Scientist: The target is an HTH LytTR-type domain-containing protein from Paenibacillus, possibly just one domain of it. The site is mostly helical, with neighboring loops, and the binder is a nanobody, numbered sequentially along its chain rather than by an antibody scheme.

The target sequence is: MALLSVTKDVGGKSGITNIEIGDILMLSYSKSIDRVLVHTAETIYYTIGTLTFWNEVLNNSGHNFSLVDRSNSLNLDKVVILDPTFKVAYFESNITPKSKRCIIAGYRFNEVKKSLNLINPGISIQEGY

The starting nanobody is: QVQLVESGGGLVQAGDSLRLSCAASGLTLDIIGAGWFRQAPGREREFVASIEWETGDTYGTDSVKGRFAISRDNAKNTMYLQMNSLKPEDTAVYYCAALARGRGRKASLYWGQGTQVTVSS

Here is the predicted structure of the unmutated complex.
Amino acid sequence: MALLSVTKDVGGKSGITNIEIGDILMLSYSKSIDRVLVHTAETIYYTIGTLTFWNEVLNNSGHNFSLVDRSNSLNLDKVVILDPTFKVAYFESNITPKSKRCIIAGYRFNEVKKSLNLINPGISIQEGY
Amino acid sequence: QVQLVESGGGLVQAGDSLRLSCAASGLTLDIIGAGWFRQAPGREREFVASIEWETGDTYGTDSVKGRFAISRDNAKNTMYLQMNSLKPEDTAVYYCAALARGRGRKASLYWGQGTQVTVSS
């Protein structure tokens, strides 16, 4: 059980919260608040730094994250549905307009799909809406 | 730095079997998953079969299910594709691929050069 120390708020007033790395669906970067957003199924947490740094840290800790565009790092092990039309990854099988989604840059999509074929072959390739 | 080398391709008759091998070398790294893709003339490269390296769990696309079996030998960093009951439509260049972490720590897709499989009717 590997843990990551994050905060529940941007300013860190909530102190340290530890989350299981295996629960992380994706990372995103917000330029407006200068934070890496750590997305789980339950909520979003915050840490400082860059997507590149955290992507490297998590991958060197035995996880499979991919920088899928300039603002998103995707946990390849958590993908359930891959939408080839809009180039979006989903983390649950019952897609609604509120489902969390990770946008994949067009030029990265084929590589991400092939990576998923090799390590997460149970994914469904289908329209998400 | 990771090099994948395929072998075992050739010309065979419909109904024959072939065994493809893919050996990984040049490694100080972990293979995460590996598999085979194929590309027929005028078509896009398509997924054939994969194996998750740690668990040994395998998956094959519907068109090869029951005919092709993928396996691995962790000690040799080698994977195999046993191709049975070959059909002319299996004719393609077969590429092995691996998602692996090299010295650079980032997981990358690595490709072999391809091996030709030709199935005559």
């Amino acid at each position: 059980m590997a843990l990551l120390s994050v905060t529940k708020d941007v300013g860190g007033k909530s102190g340290i919260t530890n989350i299981e790395i295996g629960d992380i669906l994706m990372l995103s970067y917000s330029k407006s608040i200068d934070r890496v957003l750590v997305h789980t199924a339950e909520t979003i947490y915050y840490t400082i730094g860059t997507l590149t740094f955290w992507n490297e840290v998590l991958n060197n800790s035995g996880h499979n994250f991919s920088l899928v565009d300039r603002s998103n790092s995707l946990n390849l092990d958590k993908v359930v549905i891959l939408d080839p039309t809009f180039k979006v990854a989903y983390f649950e099988s019952n897609i609604t307009p509120k489902s969390k989604r990770c946008i994949i840059a067009g030029y990265r999509f084929n590589e991400v799909k092939k990576s998923l074929n090799l390590i997460n072959p149970g994914i469904s390739i289908q329209e998400g809406y | 730095q990771v090099q994948l080398v395929e072998s075992g391709g050739g010309l065979v008759q419909a109904g024959d079997s072939l065994r493809l091998s893919c050996a990984a070398s040049g490694l100080t790294l972990d293979i995460i998953g590996a598999g085979w893709f194929r590309q027929a003339p005028g078509r896009e490269r398509e997924f054939v079969a994969s194996i998750e390296w740690e668990t040994g769990d395998t998956y094959g696309t519907d068109s090869v299910k029951g005919r092709f079996a993928i396996s691995r030998d962790n000690a040799k960093n080698t994977m195999y594709l046993q191709m049975n009951s070959l059909k002319p439509e299996d004719t393609a260049v077969y590429y092995c691929a691996a998602l692996a972490r090299g010295r650079g720590r980032k997981a990358s897709l690595y490709w072999g050069q391809g091996t030709q499989v030709t199935v005559s009717s």

How do they fit together?

Colleague: All structures and binding effects here are computed predictions, not experimental measurements. Much of the nanobody gathers around one target helix. Framework residues Phe37, Phe47 and Trp111 cover the target's Lys114, Asn117 and Leu118, while Ile32 of CDR1 rests against its Ile119. In CDR2, Ser50 hydrogen-bonds to the backbone of target Asn117, and Tyr59 meets target Pro121. In CDR3, Leu99 and Leu109 lie along that helix, and Arg101 and Arg105 reach a separate patch around the target's Asn59 and Asn60.

Scientist: What does R101Y do in CDR3?

Colleague: It brings a large predicted loss. The nanobody's Arg101 hydrogen-bonds to the target's Asn64 and to the backbone of its Asn59 and His63. With tyrosine, the complex has no reliable placement. A rigid ring with a lone hydroxyl probably cannot replace a flexible side chain that donates hydrogen bonds in several directions. The parent sequence, meaning the best so far, stays unchanged.

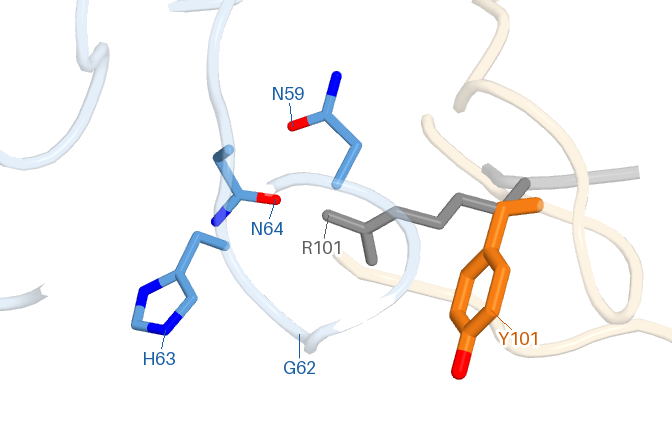
R101Y is overlaid on the earlier design's pose near target Asn59, Gly62, His63 and Asn64, with the old side chain gray, the new one orange and target residues blue. Each close-up shows one of several predicted models, with close polar atoms joined by dashes; the text goes by what most predictions agree on, which may be fewer bonds.

Scientist: How about G33A, in CDR1?

Colleague: That mutation is predicted to diminish binding. The nanobody's Gly33 only grazes the target's Leu118 and Ile119. A methyl group might seem a natural partner for those hydrophobic residues, but this design settles into no dependable pose, so the contacts cannot explain the result. Glycine stays in the parent sequence.

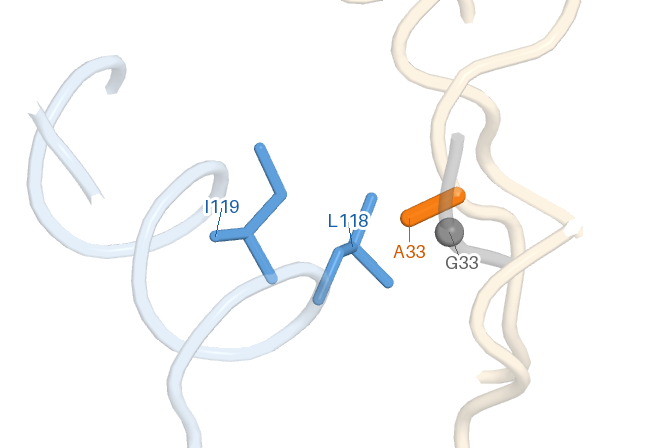
G33A is shown beside target Leu118 and Ile119.

Scientist: And reversing a charge in CDR2, with E52R?

Colleague: The modelled interface improves greatly. The nanobody's Glu52 makes only glancing contact with target Ile119. Arginine forms a salt bridge with the target's Asp77, hydrogen-bonds to the backbone of Ile119 and lies against that residue too. The likely benefit is that a positive, hydrogen-bond-donating group replaces a negative one near an acidic side chain. The nanobody's Arg101 gives up its bond to the backbone of target Asn59, apparently an affordable cost. E52R joins the parent sequence.

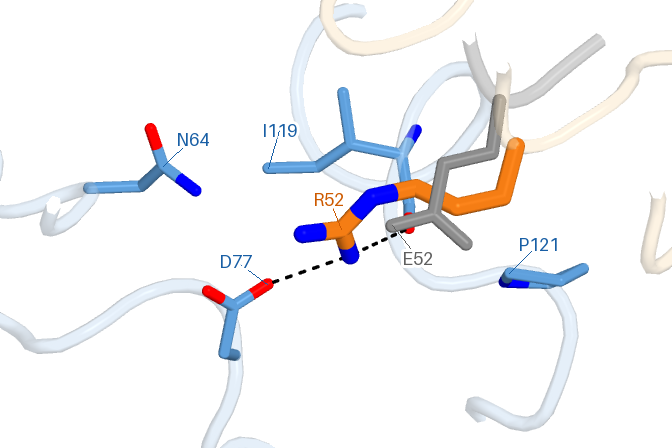
E52R is shown with target Asn64, Asp77, Ile119 and Pro121.

Scientist: What happens with T58L, also in CDR2?

Colleague: Predicted binding is essentially unchanged. The nanobody's Thr58 has no persistent contact with the target, and leucine merely brushes the target's Pro121. Extra hydrophobic surface seems to offer little when there is so little within reach to bury it against. Threonine is retained.

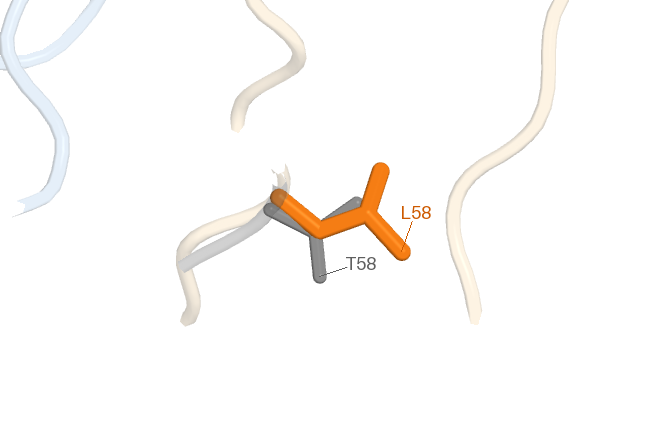
T58L is shown in close-up, with no target residue near enough to be drawn.

Scientist: How does the design with L109H in CDR3 fare?

Colleague: It is computed to be neutral. In the parent sequence, Leu109 leans against the target's Glu111. Histidine keeps that contact and also touches and hydrogen-bonds to target Ser115, while the nanobody's Asp57 comes against target Pro121. A new hydrogen bond need not pay, since polar groups must give up water to form it, and that may be the balance here. The mutation is not carried forward.

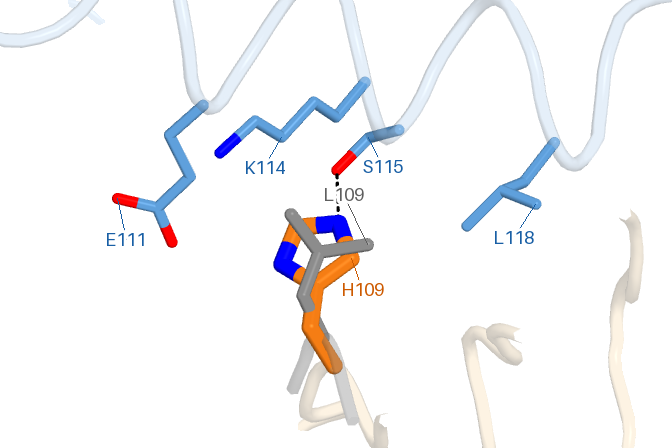
L109H is shown with target Glu111, Lys114, Ser115 and Leu118.

Scientist: What if position 52 becomes aspartate, R52D?

Colleague: The modelled interface deteriorates sharply. Arginine's salt bridge to target Asp77 and its backbone hydrogen bond to target Ile119 are beyond a short, acidic side chain, and no trustworthy pose emerges. Both glutamate and aspartate do much worse than arginine here, which suggests that this part of the target favors positive charge with a long reach. Arg52 remains.

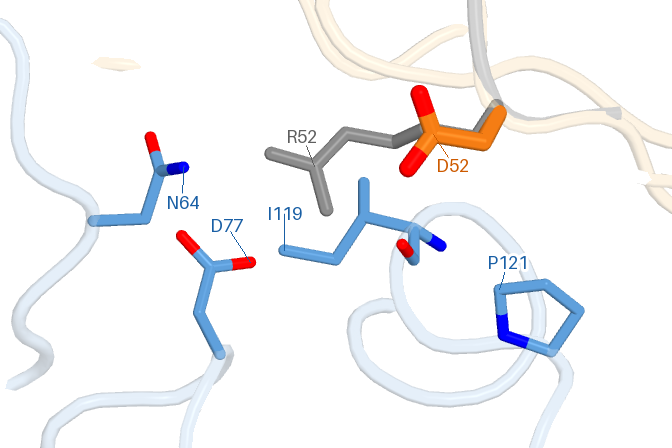
R52D is overlaid on the earlier design's pose near target Asn64, Asp77, Ile119 and Pro121.

Scientist: What comes of G35M in CDR1?

Colleague: A large predicted loss. The nanobody's Gly35 is in faint contact with the target's Leu118, and with methionine the binder has no well-defined position on the target. A light contact does not necessarily mean an empty pocket. Glycine's lack of a side chain may be what lets the target helix approach so closely. The parent sequence keeps it.

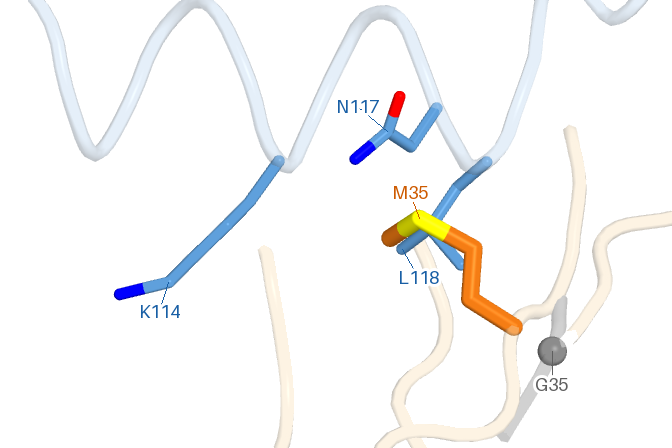
G35M is overlaid on the earlier design's pose near target Lys114, Asn117 and Leu118.

Scientist: And G33A on the current parent sequence, which carries Arg52?

Colleague: This time it is predicted to boost binding. Where glycine only skims the target's Leu118 and Ile119, alanine nestles against both. The nanobody's Phe37 also gains contact with target Asn117, and its Ser50 adds a hydrogen bond to the backbone of target Leu118. The only sequence difference from the earlier G33A design is E52R, so the effect depends on that background. Perhaps arginine holds the nanobody in a position where the methyl group fits. The parent sequence now carries G33A/E52R.

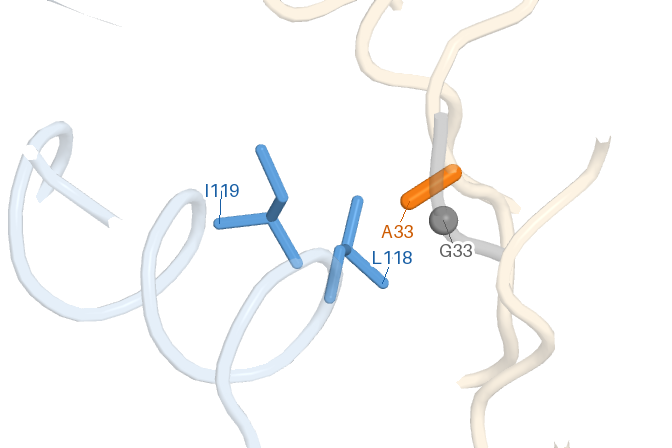
G33A is shown next to target Leu118 and Ile119.

Scientist: What about removing a CDR3 side chain, with R105G?

Colleague: There is no appreciable predicted gain or loss. Although the nanobody's Arg105 touches target Asn60 in the starting design, it has no lasting contact in the present parent sequence. Glycine's backbone hydrogen-bonds to the target's Asn59 and Asn60, but a more flexible loop may offset whatever those bonds contribute. Arginine is kept.

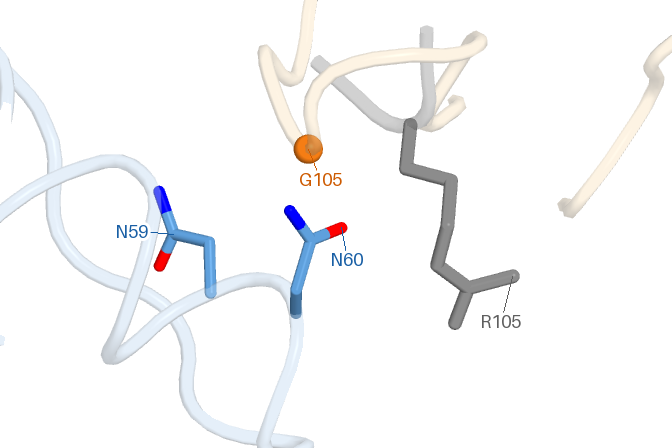
R105G is shown with target Asn59 and Asn60.

Scientist: How does L109V turn out?

Colleague: It is computed to be strongly unfavorable. The nanobody's Leu109 rests on target Glu111, whereas valine loses that contact and sits against the target's Ser115 and Leu118 instead. Valine is shorter and branches right beside the backbone, so it may seat this end of CDR3 differently, though the contacts alone don't account for so large an effect. Leucine stays.

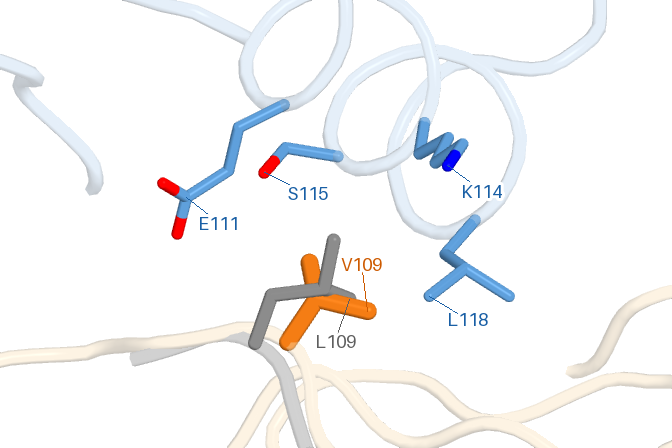
L109V is shown among target Glu111, Lys114, Ser115 and Leu118.

Scientist: Does the charge reversal D30K in CDR1 make a difference?

Colleague: Binding is predicted to stay about level. Neither aspartate nor lysine at the nanobody's position 30 makes a sustained contact with the target. Unlike position 52, it has no partner in reach, which probably explains why its charge matters so little. The parent sequence is unchanged.

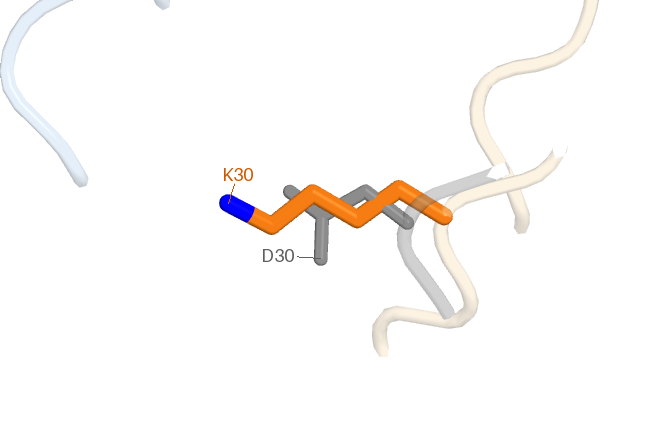
D30K is shown in close-up, with no target residue close enough to appear.

Scientist: What is the effect of L99M in CDR3?

Colleague: The modelled interface neither improves nor deteriorates. The nanobody's Leu99 lies against the target's Ser115 and Ile119, and methionine keeps both while reaching Leu118. Meanwhile, the nanobody's Ser50 loses its hydrogen bond to the backbone of target Leu118, and its Leu109 slips off target Glu111. It looks like an even trade, with either sizeable hydrophobic side chain able to fill the spot. Leucine is retained.

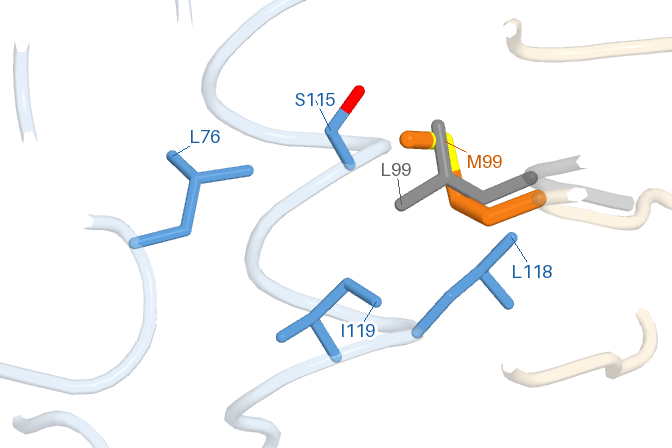
L99M is shown with target Leu76, Ser115, Leu118 and Ile119.

Scientist: And threonine at that position, L99T?

Colleague: That design shows a predicted loss. Threonine still touches the target's Ile119 but lacks leucine's contact with Ser115. It is shorter and more polar than either leucine or methionine, so the inference is that this position needs enough nonpolar length to span both target residues. Leu99 stays in the parent sequence.

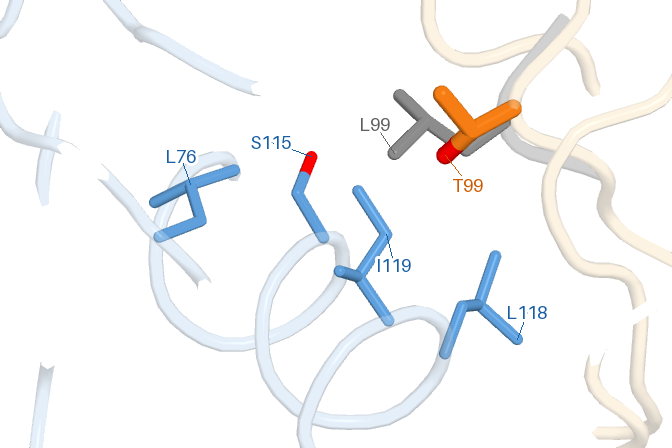
L99T is shown beside target Leu76, Ser115, Leu118 and Ile119.

Scientist: What does A33I do in CDR1?

Colleague: It is predicted to diminish binding severely. The nanobody's Ala33 fits against the target's Leu118 and Ile119, but the isoleucine design yields no convincing arrangement of the complex. With Arg52 present, alanine does better than both glycine and isoleucine, suggesting room for a methyl group but not for a bulky, branched side chain. Alanine is kept.

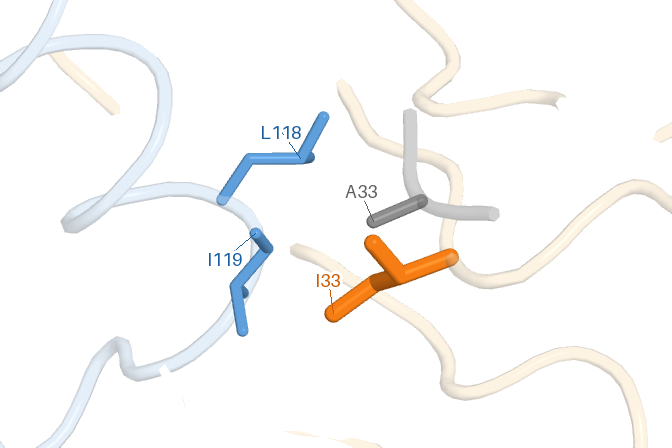
A33I is shown with target Leu118 and Ile119.

Scientist: How about R105N in CDR3?

Colleague: The computed effect is negligible. Asparagine touches the target's Asn60 and hydrogen-bonds to it, where the parent sequence's arginine has no stable partner. Amides pair readily, but arginine, glycine and asparagine all fare alike here, so this position seems to contribute little. The mutation is not adopted.

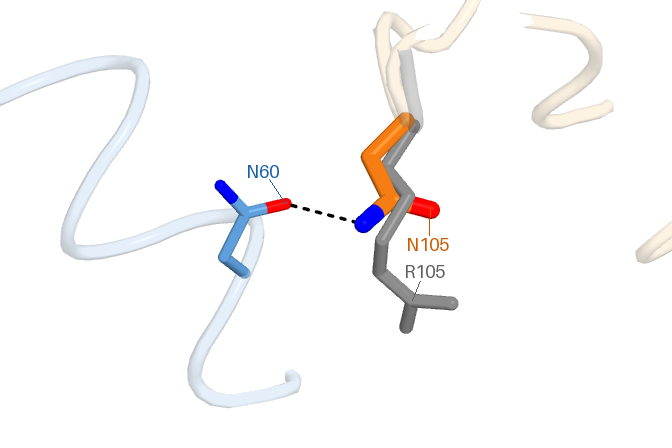
R105N is shown next to target Asn60.

Scientist: And what does L109R give?

Colleague: The modelled interface deteriorates markedly. In place of leucine's simple contact with target Glu111, arginine forms a salt bridge with that residue, hydrogen-bonds to its backbone and presses against the target's Lys114 and Leu118. The nanobody's Ala97 also meets Leu118, while its Ser50 loses the hydrogen bond to that residue's backbone. A positive charge beside Lys114 may be costly. Also, valine and arginine both contact Leu118, whereas leucine and histidine do not, hinting at a less suitable seating of the helix. Neither explanation is certain, and leucine stays.

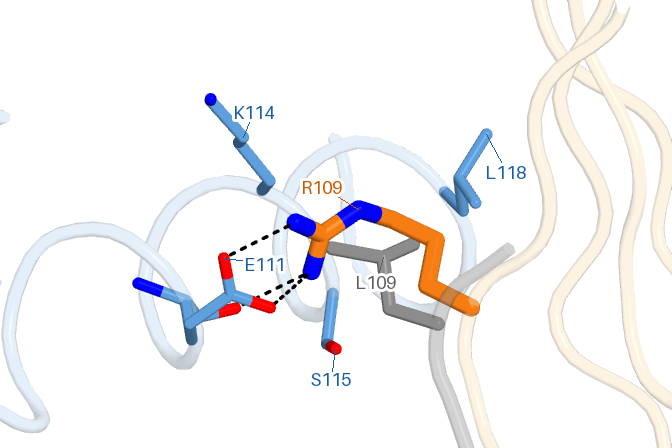
L109R is shown with target Glu111, Lys114, Ser115 and Leu118.

Scientist: Which design is best overall?

Colleague: The one carrying G33A/E52R, a large predicted gain over the start, with a modelled interface of moderate confidence.

Its sequence is: QVQLVESGGGLVQAGDSLRLSCAASGLTLDIIAAGWFRQAPGREREFVASIRWETGDTYGTDSVKGRFAISRDNAKNTMYLQMNSLKPEDTAVYYCAALARGRGRKASLYWGQGTQVTVSS

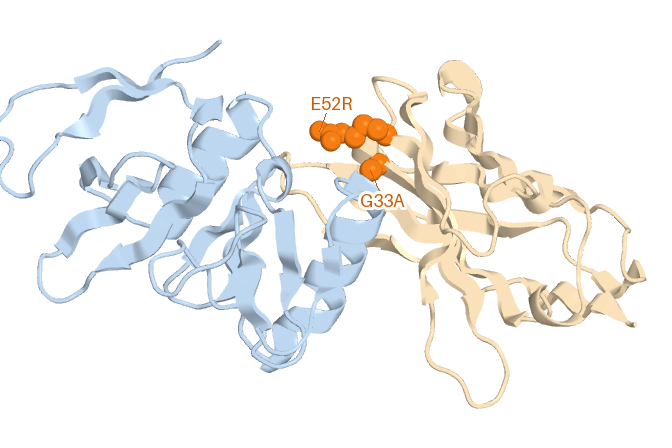
The whole final complex is shown with the target pale blue, the nanobody pale orange and the side chains changed from the start as orange spheres.

Scientist: So what does this target want from a binder?

Colleague: The predictions favor a close fit around the target's Lys114, Ser115, Asn117, Leu118 and Ile119, anchored by a salt bridge to its Asp77. On the nanobody, that means arginine at 52, alanine at 33 once that arginine is present, glycine at 35, and leucine or methionine at 99. At 109, leucine or histidine suits the surface by target Glu111. Ile32, Phe37, Phe47, Ser50, Tyr59 and Trp111 complete the modelled interface, though no mutation probes them. Positions 30, 58 and 105 tolerate the changes tried.

The predictions disfavor acids at 52, bulk at 33 or 35, threonine at 99, and valine or arginine at 109. Tyrosine at 101 is also unfavorable in the starting design, although Arg101 is not among the final contacts. Above all, they favor side chains that suit their space and their neighbors, since an added hydrogen bond or salt bridge does not by itself bring a predicted gain.